Interviewer: What surface of the target does this binder cover?

Designer: A patch of strands bearing aromatic side chains, together with neighbouring loops, on a cyclophilin TM1367-like domain-containing protein. All structures and binding outcomes here are computed predictions, not measurements.

Interviewer: The target sequence is: MSEKALIKTGHYNIEIDFLDTHTAKVIYSMLPIIGKVNFWGNEVYFYTDLKIKIEKEARQIVEKGEIAYWPQGDAIAIGYGPTPISINQEIRLASDCNIWATTEFDLELLNSLKEQQEIIITNEKNL

The starting binder, a nanobody, is: EVQLVESGGGLVQAGDSLRLSCTASGRISDAFYVAWFRQAPGKEREFVSVISHLLRTIDYADSVRGRFSISADSAKNTVYLQMNSLKPEDTAVYYCAVRWELLDGTLDTEEDYDHWGQGTQVTVSS

The two are predicted to dock like this:
């Protein structure tokens, strides 16, 4: 719970707080993680080389500020509003995902990114 | 609601190539799967190829594997079917279809897909 990192993309530096989950521990040990932005409705996601199994507490519907890992596509997924399969205003991911971190950053600002923009998760000490 | 429009069909000779396009009124990359099917006169509609943007997977029917290539260009909001080494038996109406949700299966039947275009005719003369 004390572990933190940054997601850097575009002009944003997004502080995230790691949860106490297996997925969070694996991701922390694999930093830095670098990818390219993809959009799916009001979701930014990027592919990784991670191979993490789905966890018992996985959810398809998330709250804004929750940072997820999508086992079906080996991707980090950040939902901040309705997606193509959402009912009403829910944040519905493609399938059950492992929640591994949270942020207070205003994630709706991610709409200003472009497809294929670089995105990095890093735990640099002087962040 | 999404509308799908196929284009690029026509009359060609055996051995020729054609590229079909499928465009959507919404973002095509929002569809979990985009597929091509075809229907020859007097036959059932049959699977040709499928691409999943989110899963980064591609598959083909055996009859077209190695000759046809499916691809996507999200910037142009288009999915393509490049058809090389065309044969008279490739003559058909070609349909684009989308599925919005993840499916654990082969994705090779009509019932797997939620929305369909109107089709484009491809005729290959010998």
């Amino acid at each position: 719970m004390s572990e933190k990192a940054l997601i850097k993309t575009g002009h944003y530096n997004i502080e995230i707080d790691f949860l106490d989950t297996h997925t969070a521990k694996v991701i922390y040990s694999m930093l830095p993680i670098i990818g390219k932005v993809n959009f799916w409705g009001n979701e930014v996601y990027f592919y990784t080389d991670l191979k993490i199994k789905i966890e018992k507490e996985a959810r398809q519907i998330v709250e804004k500020g929750e940072i997820a890992y999508w086992p079906q596509g080996d991707a980090i997924a950040i939902g901040y509003g309705p997606t193509p399969i959402s009912i009403n205003q829910e944040i519905r991911l493609a399938s059950d995902c492992n929640i591994w971190a949270t942020t207070e950053f205003d994630l709706e600002l991610l709409n200003s990114l472009k497809e294929q923009q670089e995105i990095i998760i890093t735990n640099e000490k002087n962040l | 609601e999404v509308q799908l429009v196929e284009s690029g069909g026509g009359l060609v000779q055996a051995g020729d190539s054609l590229r079909l396009s499928c465009t959507a009124s919404g973002r095509i990359s929002d569809a979990f799967y985009v597929a091509w099917f075809r229907q020859a006169p007097g036959k059932e509609r049959e699977f040709v190829s499928v691409i999943s943007h989110l899963l980064r997977t591609i598959d083909y029917a055996d009859s077209v594997r190695g000759r046809f290539s499916i691809s996507a260009d999200s910037a142009k909001n288009t999915v393509y079917l490049q058809m090389n080494s065309l044969k008279p038996e490739d003559t058909a109406v070609y349909y684009c279809a989308v599925r919005w949700e993840l499916l654990d299966g082969t994705l090779d039947t009509e019932e797997d897909y939620d929305h369909w275009g109107q089709g484009t005719q491809v005729t290959v003369s010998s």

In the binder's CDR2 loop, Arg56 rests against target Tyr47. Does glutamate in place of Arg56 do anything to binding?

Designer: Yes, it weakens predicted binding. Glutamate still meets Tyr47, so the cause may be charge: an aromatic face generally suits a cation better than a carboxylate. The starting design remains our reference, the best so far.

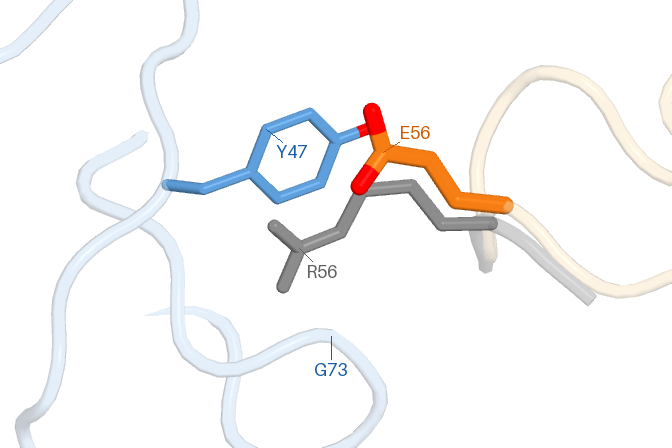
Glutamate (orange) in place of Arg56 (gray), with target Tyr47 and Gly73 in blue. Throughout, dashed lines are the polar contacts of just the one model drawn; the text follows the consensus of the predictions, so the two can differ.

Interviewer: Binder Phe32, in CDR1, lies against target Trp70 and Ala94. Should I worry that glutamine in its place might wreck binding?

Designer: No, predicted binding is about the same, and the reference stays. Glutamine only grazes Ala94, and binder His53 loses its backbone hydrogen bond to target Tyr47. However, binder Leu102 gains contact with target Ala94, which may compensate.

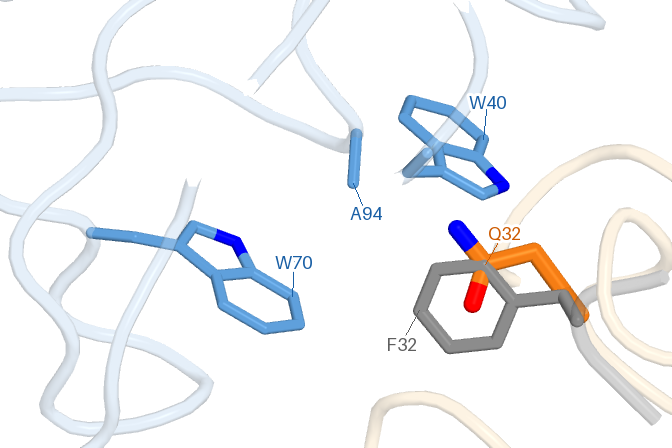
Glutamine in place of Phe32, with target Trp40, Trp70 and Ala94.

Interviewer: Binder Leu102, in CDR3, contacts target Gln72. What's the outcome of histidine in its place?

Designer: A large predicted reduction. This candidate has no reliable placement on the target, so I can only suggest that a rigid, polar ring substitutes poorly for leucine's hydrocarbon.

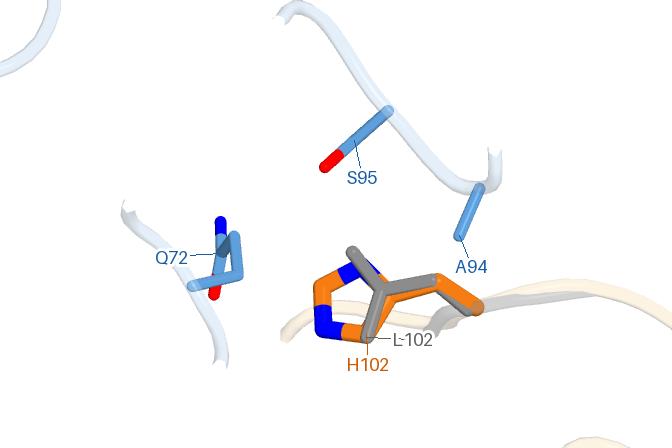
Histidine in place of Leu102, overlaid on the reference pose, with target Gln72, Ala94 and Ser95.

Interviewer: Binder Arg27, in CDR1, just brushes target Phe39, Trp40, Gly41 and Glu115. Suppose I claim that serine in its place makes a better binder. Agree or disagree?

Designer: Disagree; it is predicted to bind far worse, and its docking is uncertain. Such light contacts don't explain so large a loss, though arginine's reach or charge may matter.

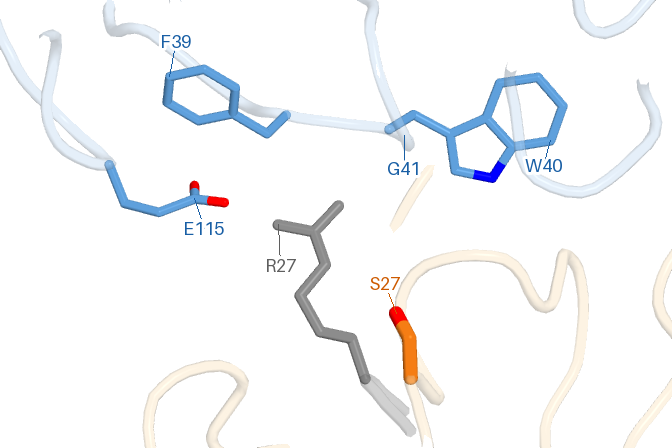
Serine in place of Arg27, overlaid on the reference pose, with target Phe39, Trp40, Gly41 and Glu115.

Interviewer: Binder Leu55, in CDR2, sits against target Trp70 and Gln72. With alanine in its place, does the binder hold on any differently?

Designer: Yes, its predicted hold is weaker, and no convincing bound arrangement emerges. A methyl group is probably too short to span those two target residues.

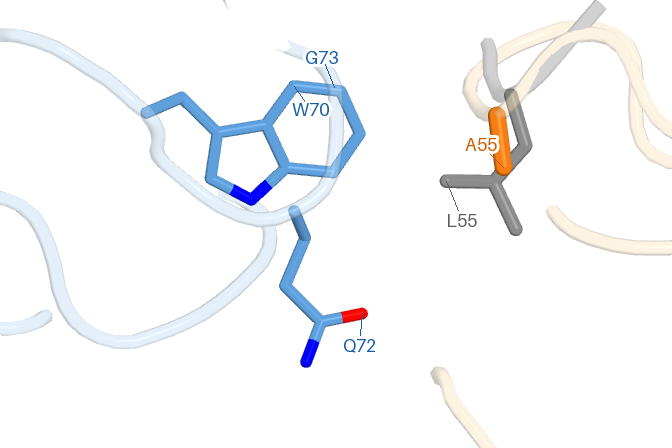
Alanine in place of Leu55, with target Trp70, Gln72 and Gly73.

Interviewer: Does phenylalanine in place of Leu55, beside that same target pair, affect binding at all?

Designer: Not really; it is predicted to be neutral, so leucine stays. The ring keeps both contacts. Binder Arg27 gains a hydrogen bond to the target's Gly41 backbone, and binder His53 gains one to target Asn38. Meanwhile, binder Phe32 trades target Trp70 and Ala94 for Ile85, which binder Glu101 lets go. The gains and losses seem to cancel.

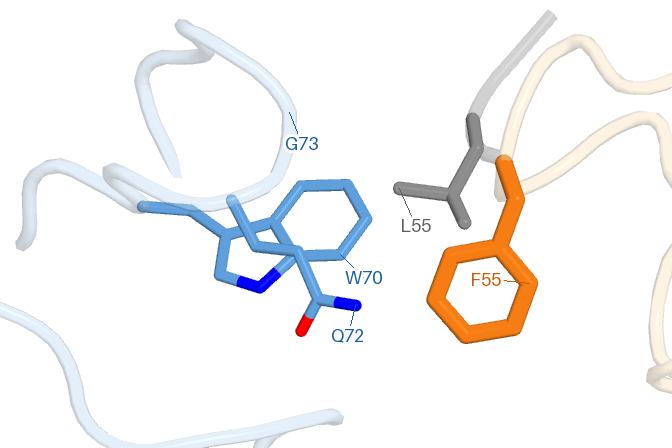
Phenylalanine in place of Leu55, with target Trp70, Gln72 and Gly73.

Interviewer: Binder Leu54, in CDR2, touches target Trp40 and Trp70, and its backbone hydrogen-bonds to target Tyr47. I'm worried alanine in its place might wreck binding. Should I be?

Designer: No, it is predicted to enhance binding, and this candidate becomes the reference. Alanine keeps the backbone bond and the Trp70 contact while giving up Trp40. Leucine may crowd this aromatic patch, and a smaller side chain could let the loop settle.

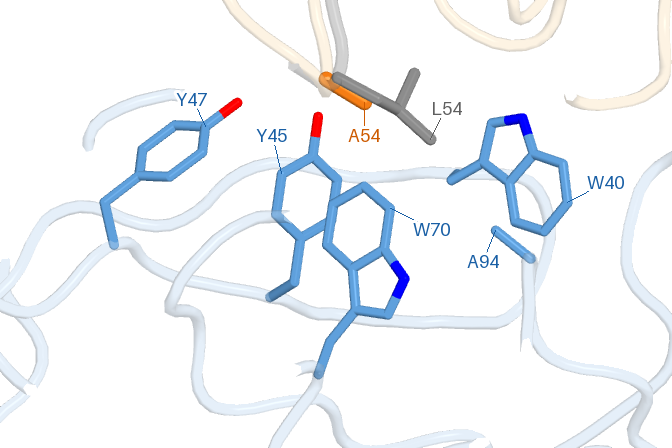
Alanine in place of Leu54, with target Trp40, Tyr45, Tyr47, Trp70 and Ala94.

Interviewer: With Ala54 carried forward, binder Leu102 still meets target Gln72. What comes of alanine in place of Leu102?

Designer: A large reduction in predicted binding. Alanine loses Gln72 and only skims target Ala94, suggesting that this position needs a longer side chain.

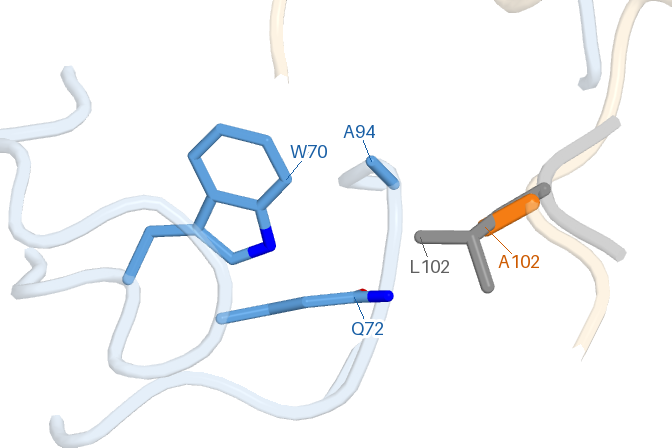
Alanine in place of Leu102, with target Trp70, Gln72 and Ala94.

Interviewer: Take tyrosine in place of Leu102, again at the contact with target Gln72. I claim it beats the reference. Do you agree?

Designer: I disagree; modelled binding is worse. Tyrosine lies against Gln72 and adds a hydrogen bond to it, so the contacts alone don't explain the decline. Its stiff ring may fit awkwardly.

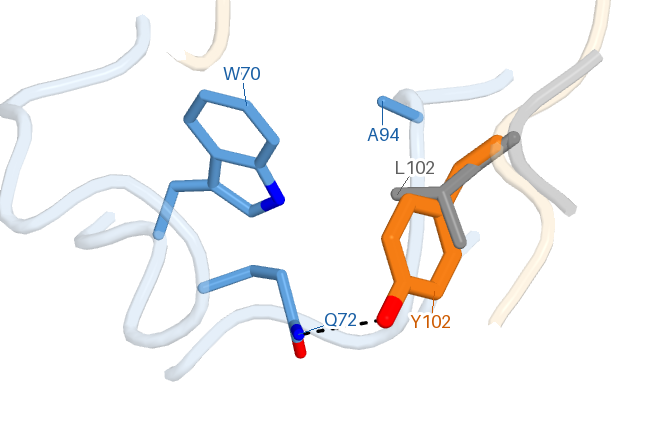
Tyrosine in place of Leu102, with target Trp70, Gln72 and Ala94.

Interviewer: Binder Leu55 still touches target Trp70 and Gln72. With phenylalanine in its place, now alongside binder Ala54, does the hold change?

Designer: Yes, it is predicted to loosen greatly, leaving no dependable pose. The same mutation is neutral beside Leu54, so its effect depends on its neighbour. Perhaps the loop with alanine sits in a way that leaves no room for a ring.

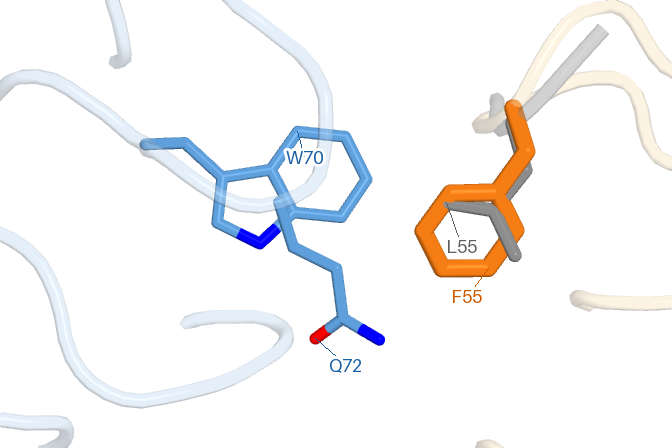
Phenylalanine in place of Leu55, with target Trp70 and Gln72.

Interviewer: Binder Asp30, in CDR1, touches target Pro84, hydrogen-bonds through its backbone to target Trp40, and also bonds to the target's Gly41 backbone. Does leucine in its place do anything to binding?

Designer: Yes, it sharply weakens predicted binding, and the binder's position becomes unclear. Leucine's side chain cannot form hydrogen bonds, so losing the link to Gly41 is a plausible cause.

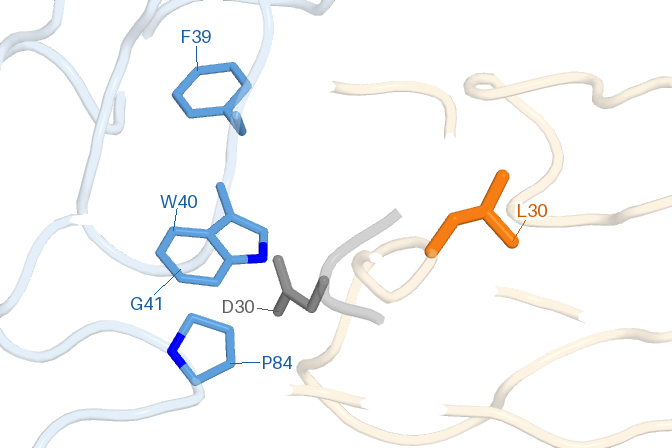
Leucine in place of Asp30, overlaid on the reference pose, with target Phe39, Trp40, Gly41 and Pro84.

Interviewer: Consider methionine in place of Leu102, the binder residue against target Gln72. Should I fear for binding?

Designer: No, binding is expected to improve, and this candidate, retaining Ala54, becomes the reference. Methionine keeps Gln72 and also reaches target Trp70 and Ala94. Its flexible, unbranched chain probably follows this surface better than branched leucine, short alanine or a rigid ring.

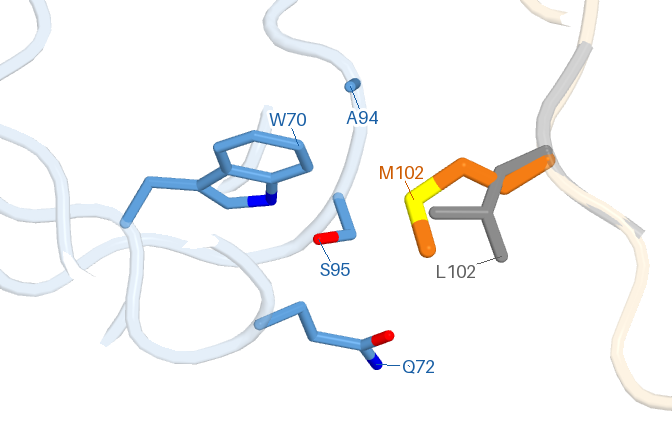
Methionine in place of Leu102, with target Trp70, Gln72, Ala94 and Ser95.

Interviewer: In this reference, binder Leu55 again lies against target Trp70 and Gln72. What's the outcome of tyrosine in its place?

Designer: A steep predicted reduction, with no trustworthy pose to inspect. As with phenylalanine, an aromatic ring may be too bulky here when the binder carries Ala54.

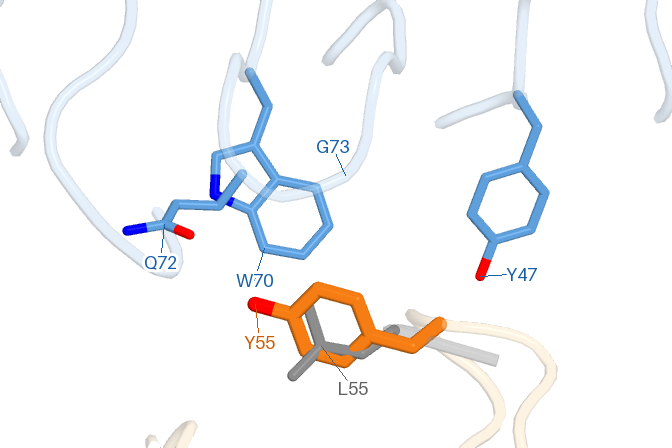
Tyrosine in place of Leu55, with target Tyr47, Trp70, Gln72 and Gly73.

Interviewer: Binder Arg27 now rests on target Phe39 and hydrogen-bonds to the target's Gly41 backbone. My claim is that asparagine in its place binds better. Agree or disagree?

Designer: Disagree; computed binding is far worse, and the complex is poorly defined. Asparagine can donate hydrogen bonds, but like serine it lacks arginine's length and charge, either of which may be needed.

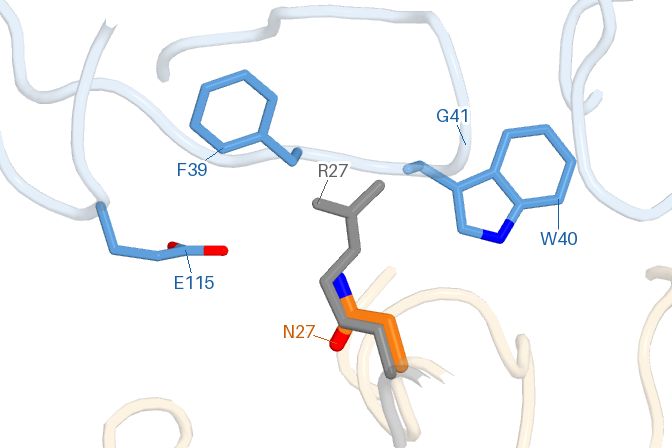
Asparagine in place of Arg27, overlaid on the reference pose, with target Phe39, Trp40, Gly41 and Glu115.

Interviewer: Binder Phe32 now nestles against target Trp40, Trp70 and Ala94. With tryptophan in its place, does the binder hold on differently?

Designer: Yes, its predicted hold is much weaker, and it cannot be placed with confidence. The larger ring probably overfills the space by the target's tryptophans, a problem glutamine would not pose.

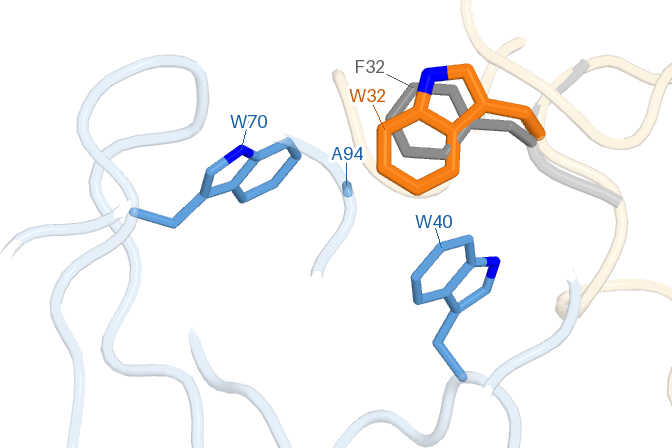
Tryptophan in place of Phe32, with target Trp40, Trp70 and Ala94.

Interviewer: Which design is best overall?

Designer: The one with alanine in place of Leu54 and methionine in place of Leu102. It is predicted to bind far better than the start, with moderate confidence in the modelled interface. Its sequence is: EVQLVESGGGLVQAGDSLRLSCTASGRISDAFYVAWFRQAPGKEREFVSVISHALRTIDYADSVRGRFSISADSAKNTVYLQMNSLKPEDTAVYYCAVRWEMLDGTLDTEEDYDHWGQGTQVTVSS

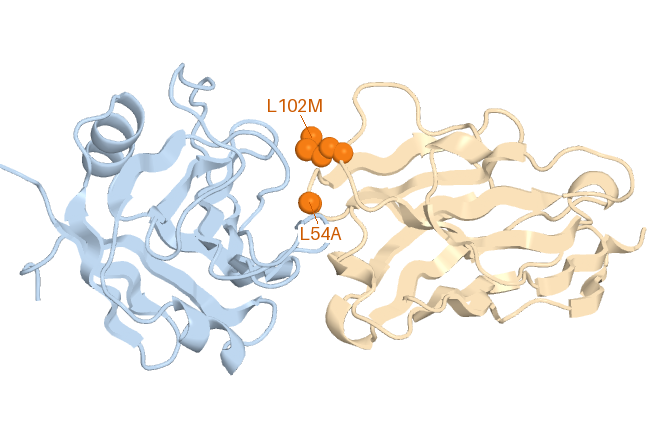
The whole final complex, with the target pale blue, the binder pale orange, and binder Ala54 and Met102 as orange spheres.

Interviewer: What does this target want from a binder?

Designer: The predictions favor well-sized nonpolar side chains around target Trp70: small alanine at binder position 54, leucine at 55 and flexible methionine at 102. Phenylalanine suits position 32, although glutamine is tolerated in the starting design.

Beside that cluster, they favor long, positive Arg27 and short, polar Asp30 on the binder, both hydrogen-bonded to the target's Gly41 backbone. Target Tyr47 is held by the backbones of binder His53 and Ala54 and by contact with binder Arg56, while binder Glu101 rests on target Ile85.

They disfavor shortening the binder's side chain at 27 or 55, leucine at 30, tryptophan at 32, glutamate at 56, and alanine or a polar ring at 102. They also disfavor aromatics at 55 once 54 is alanine, so those neighbours are best chosen together.